# Designing a minibinder for a Cyanovirin-N domain-containing protein from Ceratodon purpureus

Target sequence: MAHQSSAHAAYTAATVLCTFALLFSFAKADCGGFALTCDGISVSAQGGLSCICGNGQGGFNRASLNLNSYIGNTNGNLVDGAGFASSCSNIRWYQLGTANQGVAAECKKIDGSVGSTTLYNVQRRVVNSSGNLVFNNCRRRSLLEAVDAGAVAGRKMLSM

Starting binder, 94 residues: NDEKEIRKELPKLYDKLVKKFTPKIKKLQKEVAKGKKFKKLAESIYKNHKDYAKDNKKMVKSAKSVEEQIEHIAQLIIKSKSDIGLLKFLKKEQ

Folding the sequences together gives this model.
Amino acid sequence: MAHQSSAHAAYTAATVLCTFALLFSFAKADCGGFALTCDGISVSAQGGLSCICGNGQGGFNRASLNLNSYIGNTNGNLVDGAGFASSCSNIRWYQLGTANQGVAAECKKIDGSVGSTTLYNVQRRVVNSSGNLVFNNCRRRSLLEAVDAGAVAGRKMLSM
Amino acid sequence: NDEKEIRKELPKLYDKLVKKFTPKIKKLQKEVAKGKKFKKLAESIYKNHKDYAKDNKKMVKSAKSVEEQIEHIAQLIIKSKSDIGLLKFLKKEQ
């Protein structure tokens, strides 16, 4: 019997917490997440990312970002850096769920041979900032700490 | 305890939200597709939403904390509202 009463309270609390999270949203600087509010995503053979992104005010913007300025090739692997498009081929968008999507390519190794498919998760690095694509370094440890702190604060509120 | 009970209820809330949003997105996608100008994009938006909803539900169910579950639910809401907004925008633009 206590479980039924608990379940009702739990459902109500969860609804309130989700509403609270949305209202006081995690407006802290993000380390990625552009695909939540952008669609029609493509990447060109030159490493150009293109999509249509919400601007936060009910409008939409055609947005682009030159990923060749942020992604490099080290011995056949896509990594942080620059210039990947000149040594990689078959540059395409991959999607293995919403949180894991980005550039797939086959890239030249140091020995001159072409490596197997390598992936770079762009969703973790690119943010939609008011309709514009911004590459975040994701070295902002404070973002990860702030998300964790927000989670802790939410648990404290739930406990009270 | 309360946290254990909330974690059992959050997947149910998630399902309720999917039932709220997905039919609206499907309807809007069909309306945009009739115009033909944005048919492929509208179809992609709907397909991506359905795939997202399925994948993200798995994250809500496997999450180890209430906070993690709430994050995934919030993301569903953000994604769904963005998809609806974009489909409405495309409908107006054609």

The site on the target began with a largely hydrophobic helical stretch running from Ala7 to Phe26. It continued through Ala35 to Gly40, a segment that includes Leu36 and the acidic Asp39, and took in nearby strand and loop residues such as Ile52, Phe60, Gln95, Thr98 and Gln101. Binder helix 1 lay against the helical stretch, helix 2 reached Leu36, Asp39 and Thr98, and helix 3 ran from Leu17 across to Phe60.

All structures and binding outcomes here came from prediction, and none was measured. Each variant was built on the best design up to that point, called the parent sequence, and compared with it.

## The region around target Leu36 and Asp39

The Y52E/S65E variant was predicted to bind the target far less avidly than the parent sequence. Tyr52, on binder helix 2, had rested against target Leu36 and Thr98, while Ser65 sat in a loop with no lasting target contact. The variant could not be placed reliably on the target, so there were no new contacts to read. Replacing an aromatic ring with a carboxylate beside a leucine was the likelier cause, though the two substitutions were not separated.

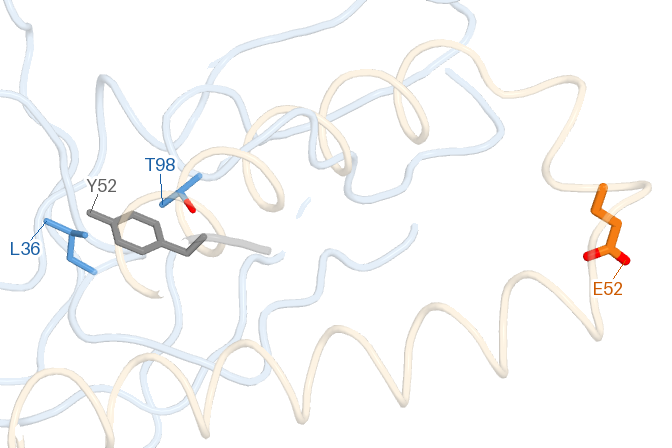
Y52E near target Leu36 and Thr98, overlaid on the parent's pose, with the old side chain gray, the new one orange and target residues blue. These views use one predicted model apiece and draw its polar contacts as dashes; the text counts only contacts that most of the models share.

K79E with L86F appeared, in the model, to impair binding severely. On binder helix 3, Lys79 had hydrogen-bonded to the backbone of target Ala35, lain against Leu36 and formed a salt bridge with Asp39. Binder Leu86 had touched target Asp39 and Phe60. Again no dependable complex emerged. A glutamate at 79 would be expected to repel Asp39, although the bulkier Phe86 may also have contributed.

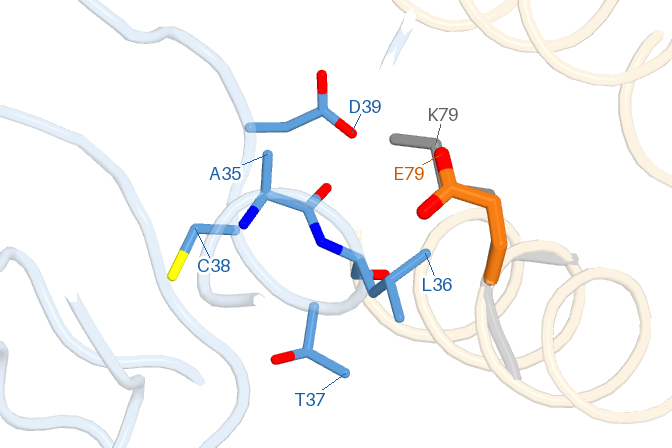
K79E overlaid on the parent's pose, with target residues Ala35 through Asp39.

## Along the target's helical stretch and the Ala35–Asp39 segment

Assessed next was A74L with I77W, and the binder was predicted to underperform the parent sequence. Both positions lay on helix 3 near target Leu22. Leu74 packed against that residue where alanine had only grazed it, but Trp77 lost the contact that isoleucine had made, and the binder shifted on the target. The large indole may have been a poor fit for a spot that suited an aliphatic side chain.

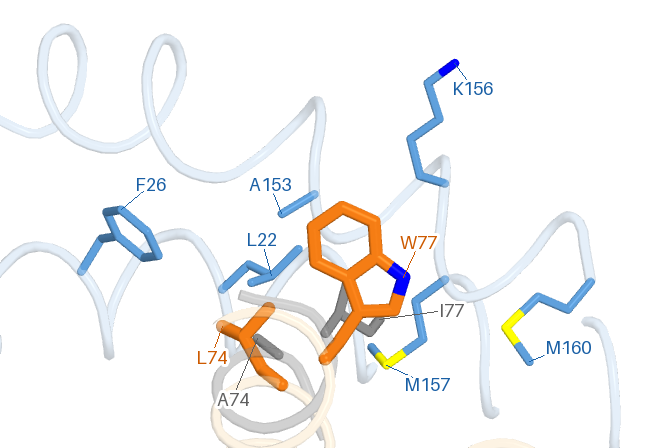
A74L and I77W, with target residues including Leu22 and Phe26.

The combination of E5N, L10M and S82Y came out as probably much looser than the parent sequence. On helix 1, Asn5 stayed at the fringe of the site, and Met10 added target Cys18 to the Ala14 contact that leucine had made. On helix 3, Ser82 had touched only target Thr37, whereas Tyr82 hydrogen-bonded to the backbone of Thr37, Asp39 and Ile52 and packed against Thr37, Cys38, Gly54 and Phe60. Binder Ile6 also gained contacts. None of this explained the result, a reminder that a busier interface need not be a better one.

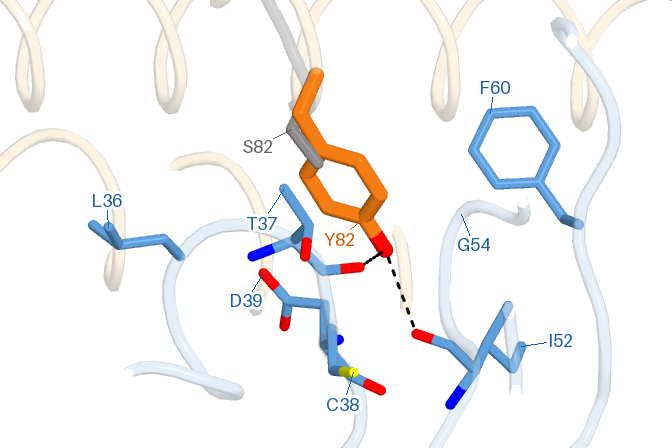
S82Y, with target Leu36 through Asp39, Ile52, Gly54 and Phe60.

Within the binder, Q75V and K79F together sharply decreased the predicted affinity. Gln75, on helix 3, had shared target Leu36 with Lys79, and the variant yielded no trustworthy pose. Phenylalanine could supply neither the lysine's hydrogen bond nor its salt bridge. Both replacements of Lys79 had thus accompanied large losses, suggesting that its amine mattered, though each came with a second substitution.

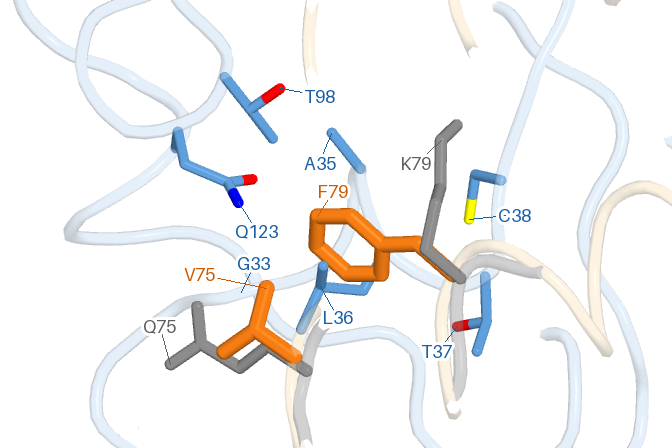
K79F and Q75V overlaid on the parent's pose, with target residues including Ala35, Leu36, Thr37 and Thr98.

Bearing the E3K substitution, the binder was expected to bind with about the same strength. This position near the start of helix 1 made no persistent target contact as either glutamate or lysine, which probably explained why reversing its charge mattered so little.

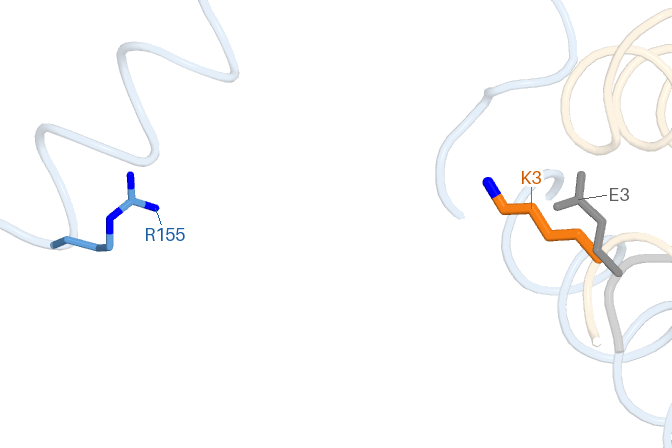
E3K, with target Arg155.

The V66A/A74M variant was predicted to bind about as well as the parent sequence. Position 66 on helix 3 stayed clear of the target, while Met74 reached target Leu17 and Ala21. The pose moved, with binder Asp55 picking up target Thr98 and binder Ile6 losing target Ala10. Position 74 seemed able to accept a longer hydrophobic side chain, but no net benefit followed.

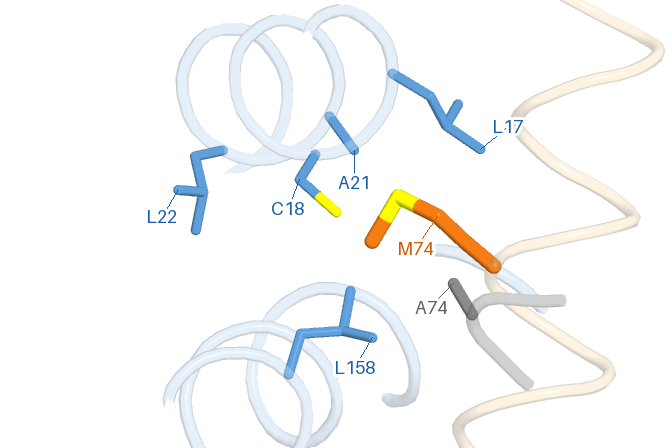
A74M, with target residues including Leu17, Cys18, Ala21 and Leu22.

E3L, E5K and I45A together appeared to have little effect on modelled binding. Leu3 remained out of contact, Lys5 gained a hydrogen bond to target Ser6, and binder Ile6 gained contact with target Ala14. On helix 2, Ala45 kept only a trace of the isoleucine's packing on target Asp39. These changes may have been minor or may have cancelled out. The starting design remained the parent sequence.

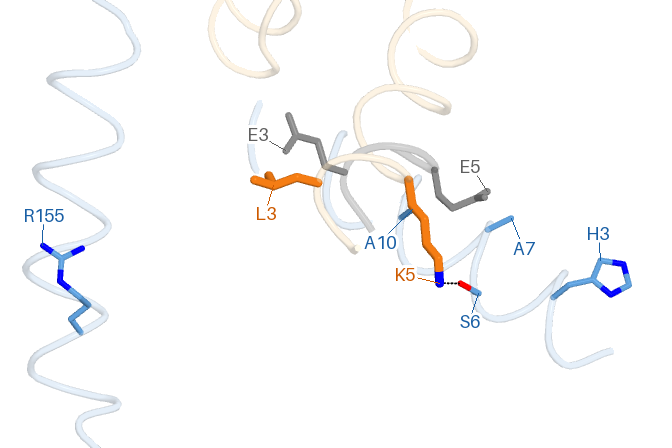
E5K and E3L, with target residues including Ser6, Ala7 and Ala10.

## Target Thr98, Gln95 and the alanine patch

With N56F and M59D, the binder was predicted to outperform the parent sequence. Neither helix 2 position had held a regular target contact before. Phe56 now packed on target Thr98, while Asp59 still made none. Elsewhere, binder Tyr52 hydrogen-bonded to target Gln101, binder Asp55 hydrogen-bonded to the Thr98 backbone, and binder Lys16 met target Tyr11. A ring covering the threonine plausibly helped seat helix 2, but the credit belonged to the pair. Both substitutions were carried forward.

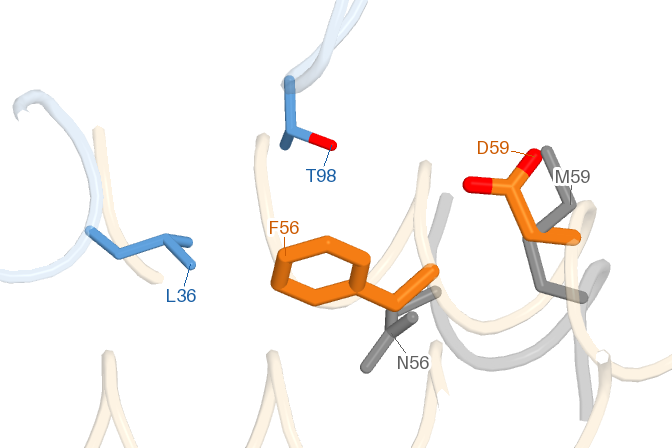
N56F and M59D, with target Leu36 and Thr98.

The set of D2L, I6L and D51K came out as probably tighter than the parent sequence. On helix 1, Leu2 was as uninvolved as the aspartate had been, but Leu6 lay across target Ala13, Ala14 and Leu17, where isoleucine had touched Ala10. On helix 2, Lys51 made a new contact with target Gln95. Binder Asp59 also formed a hydrogen bond to target Thr98 as Asp55 let go of it. Leucine branches farther from the backbone than isoleucine and may have fitted the flat alanine patch better. All three substitutions joined the parent sequence.

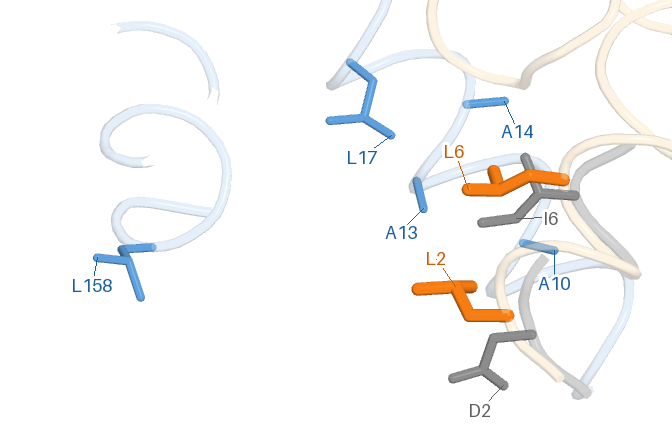
I6L and D2L, with target residues including Ala10, Ala13, Ala14 and Leu17.

Introducing Y14F, K51N and F89W did not appreciably alter the binder's computed affinity. Position 14 on helix 1 remained away from the target, and Trp89 on helix 3 packed on target Phe60 as phenylalanine had. Asn51 gave up target Gln95, and binder Asp55 returned to target Thr98 as Asp59 lost its hydrogen bond there. This suggested that the Lys51 and Asp59 contacts were not essential. The variant was not kept.

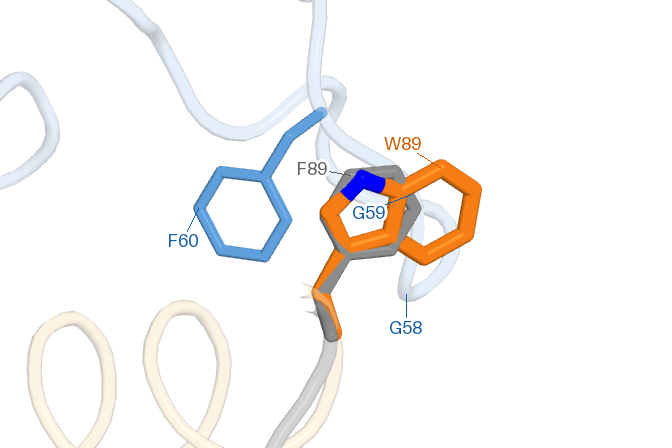
F89W, with target Gly58, Gly59 and Phe60.

Bearing L6I, F56N and V60T, the binder was expected to bind less strongly. The first two substitutions restored starting residues. Ile6 touched target Ala10 and Ala13 but no longer Ala14 or Leu17. Asn56 kept target Thr98 but lost Leu36, which Phe56 also touched in this parent sequence. Binder Tyr52 picked up Leu36 and lost its hydrogen bond to target Gln101, while position 60 on helix 2 made no contact either way. The result fitted a role for Leu6, Phe56 or both, without distinguishing them.

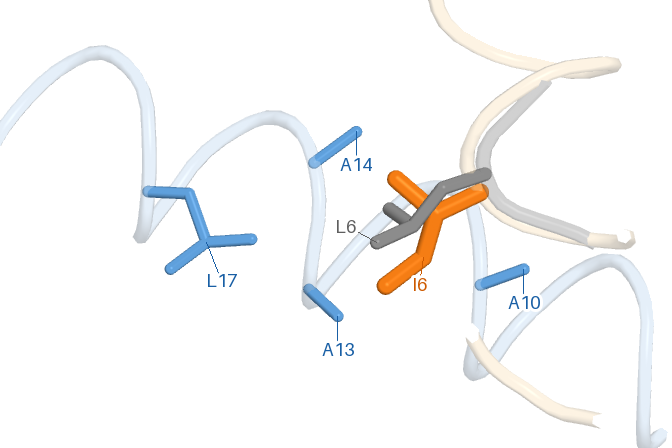
L6I, with target Ala10, Ala13, Ala14 and Leu17.

## Target Asp39 and the helical face

The D83Q variant was predicted to bind more avidly than the parent sequence. Asp83, on binder helix 3, had placed a negative charge close to target Asp39, and Gln83 hydrogen-bonded to that residue instead. Binder Asn48 also gained a hydrogen bond to target Gln95, and binder Leu86 packed on Asp39. As the only substitution, D83Q could take the credit, most likely for exchanging a repulsive carboxylate for a neutral hydrogen-bond donor. It was carried forward.

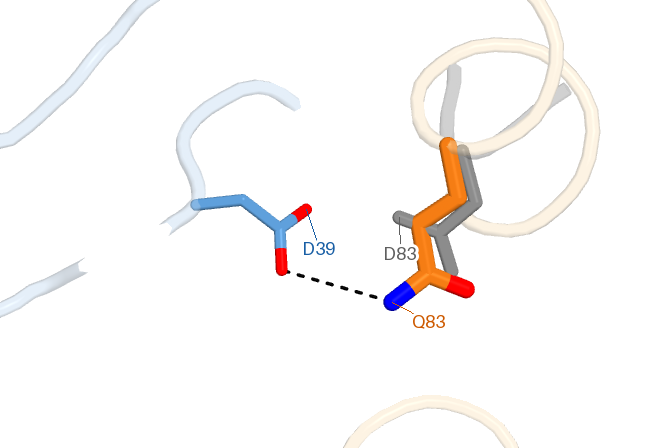
D83Q, with target Asp39.

E9L appeared to leave predicted binding essentially unchanged. Glu9, on helix 1, had lain against target Ala10 and Tyr11, but leucine held neither contact. Binder Leu6 lost target Ala13 and Leu17, while binder Glu71 gained a salt bridge with target Lys28. The contacts of helix 1 seemed to have some slack, so no single one should be weighted heavily. Glu9 stayed.

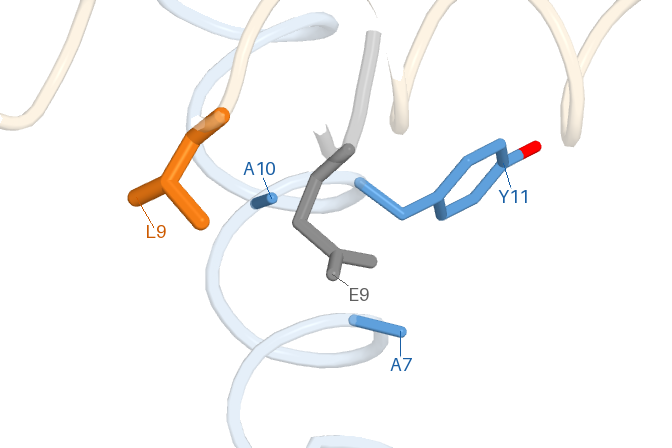
E9L, with target Ala7, Ala10 and Tyr11.

With I70M, the binder was predicted to perform much like the parent sequence. Methionine on helix 3 covered target Leu17 and Cys18 just as isoleucine had, although binder Glu9 lost target Tyr11. Either hydrophobic side chain seemed adequate, and Ile70 was retained.

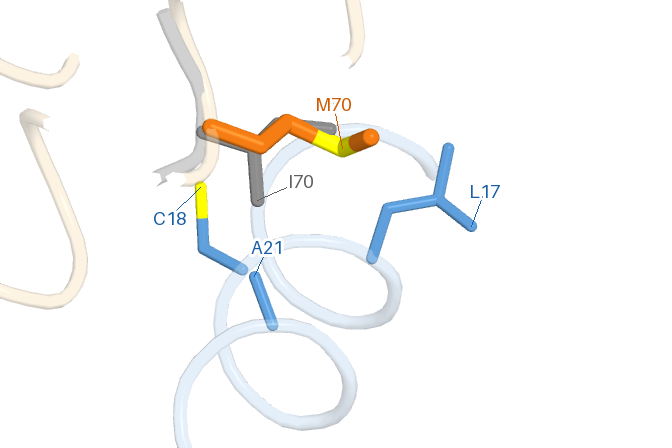
I70M, with target Leu17, Cys18 and Ala21.

## What this target wants from a binder

The best design overall carried D2L, I6L, D51K, N56F, M59D and D83Q. It had a confidently modelled interface and was predicted to bind far better than the starting design.

Final sequence: NLEKELRKELPKLYDKLVKKFTPKIKKLQKEVAKGKKFKKLAESIYKNHKKYAKDFKKDVKSAKSVEEQIEHIAQLIIKSKSQIGLLKFLKKEQ

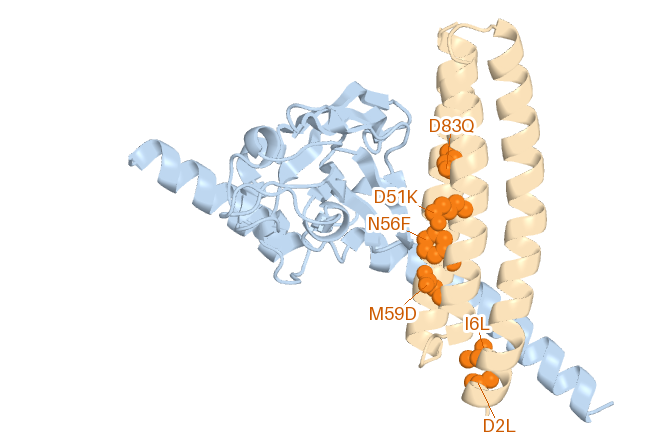
The final complex, with the target pale blue, the binder pale orange and side chains that differ from the start shown as orange spheres.

Around target Asp39, the predictions favored hydrogen-bond donors on the binder: a positive Lys79, which also reached the backbone of Ala35 and Cys38, and a neutral Gln83. At target Thr98 and Gln101, they favored aromatic side chains on helix 2, with Tyr52 and Phe56 packing on the threonine and the tyrosine bonding to the glutamine.

Against the target's helical stretch, the favored design used hydrophobic side chains: Leu6, Leu10 and Leu13 on helix 1, and Ile70, Ile73, Ile77 and Ile78 on helix 3. Binder Leu86 and Phe89 covered target Phe60. Methionine at 70 or 74 and tryptophan at 89 were tolerated without a predicted gain.

The predictions argued against acidic residues at binder positions 52, 79 and 83, against phenylalanine in place of Lys79, and against large rings at 77 and 82. Only the case for position 83 rested on a lone substitution, so the others are best treated as cautions.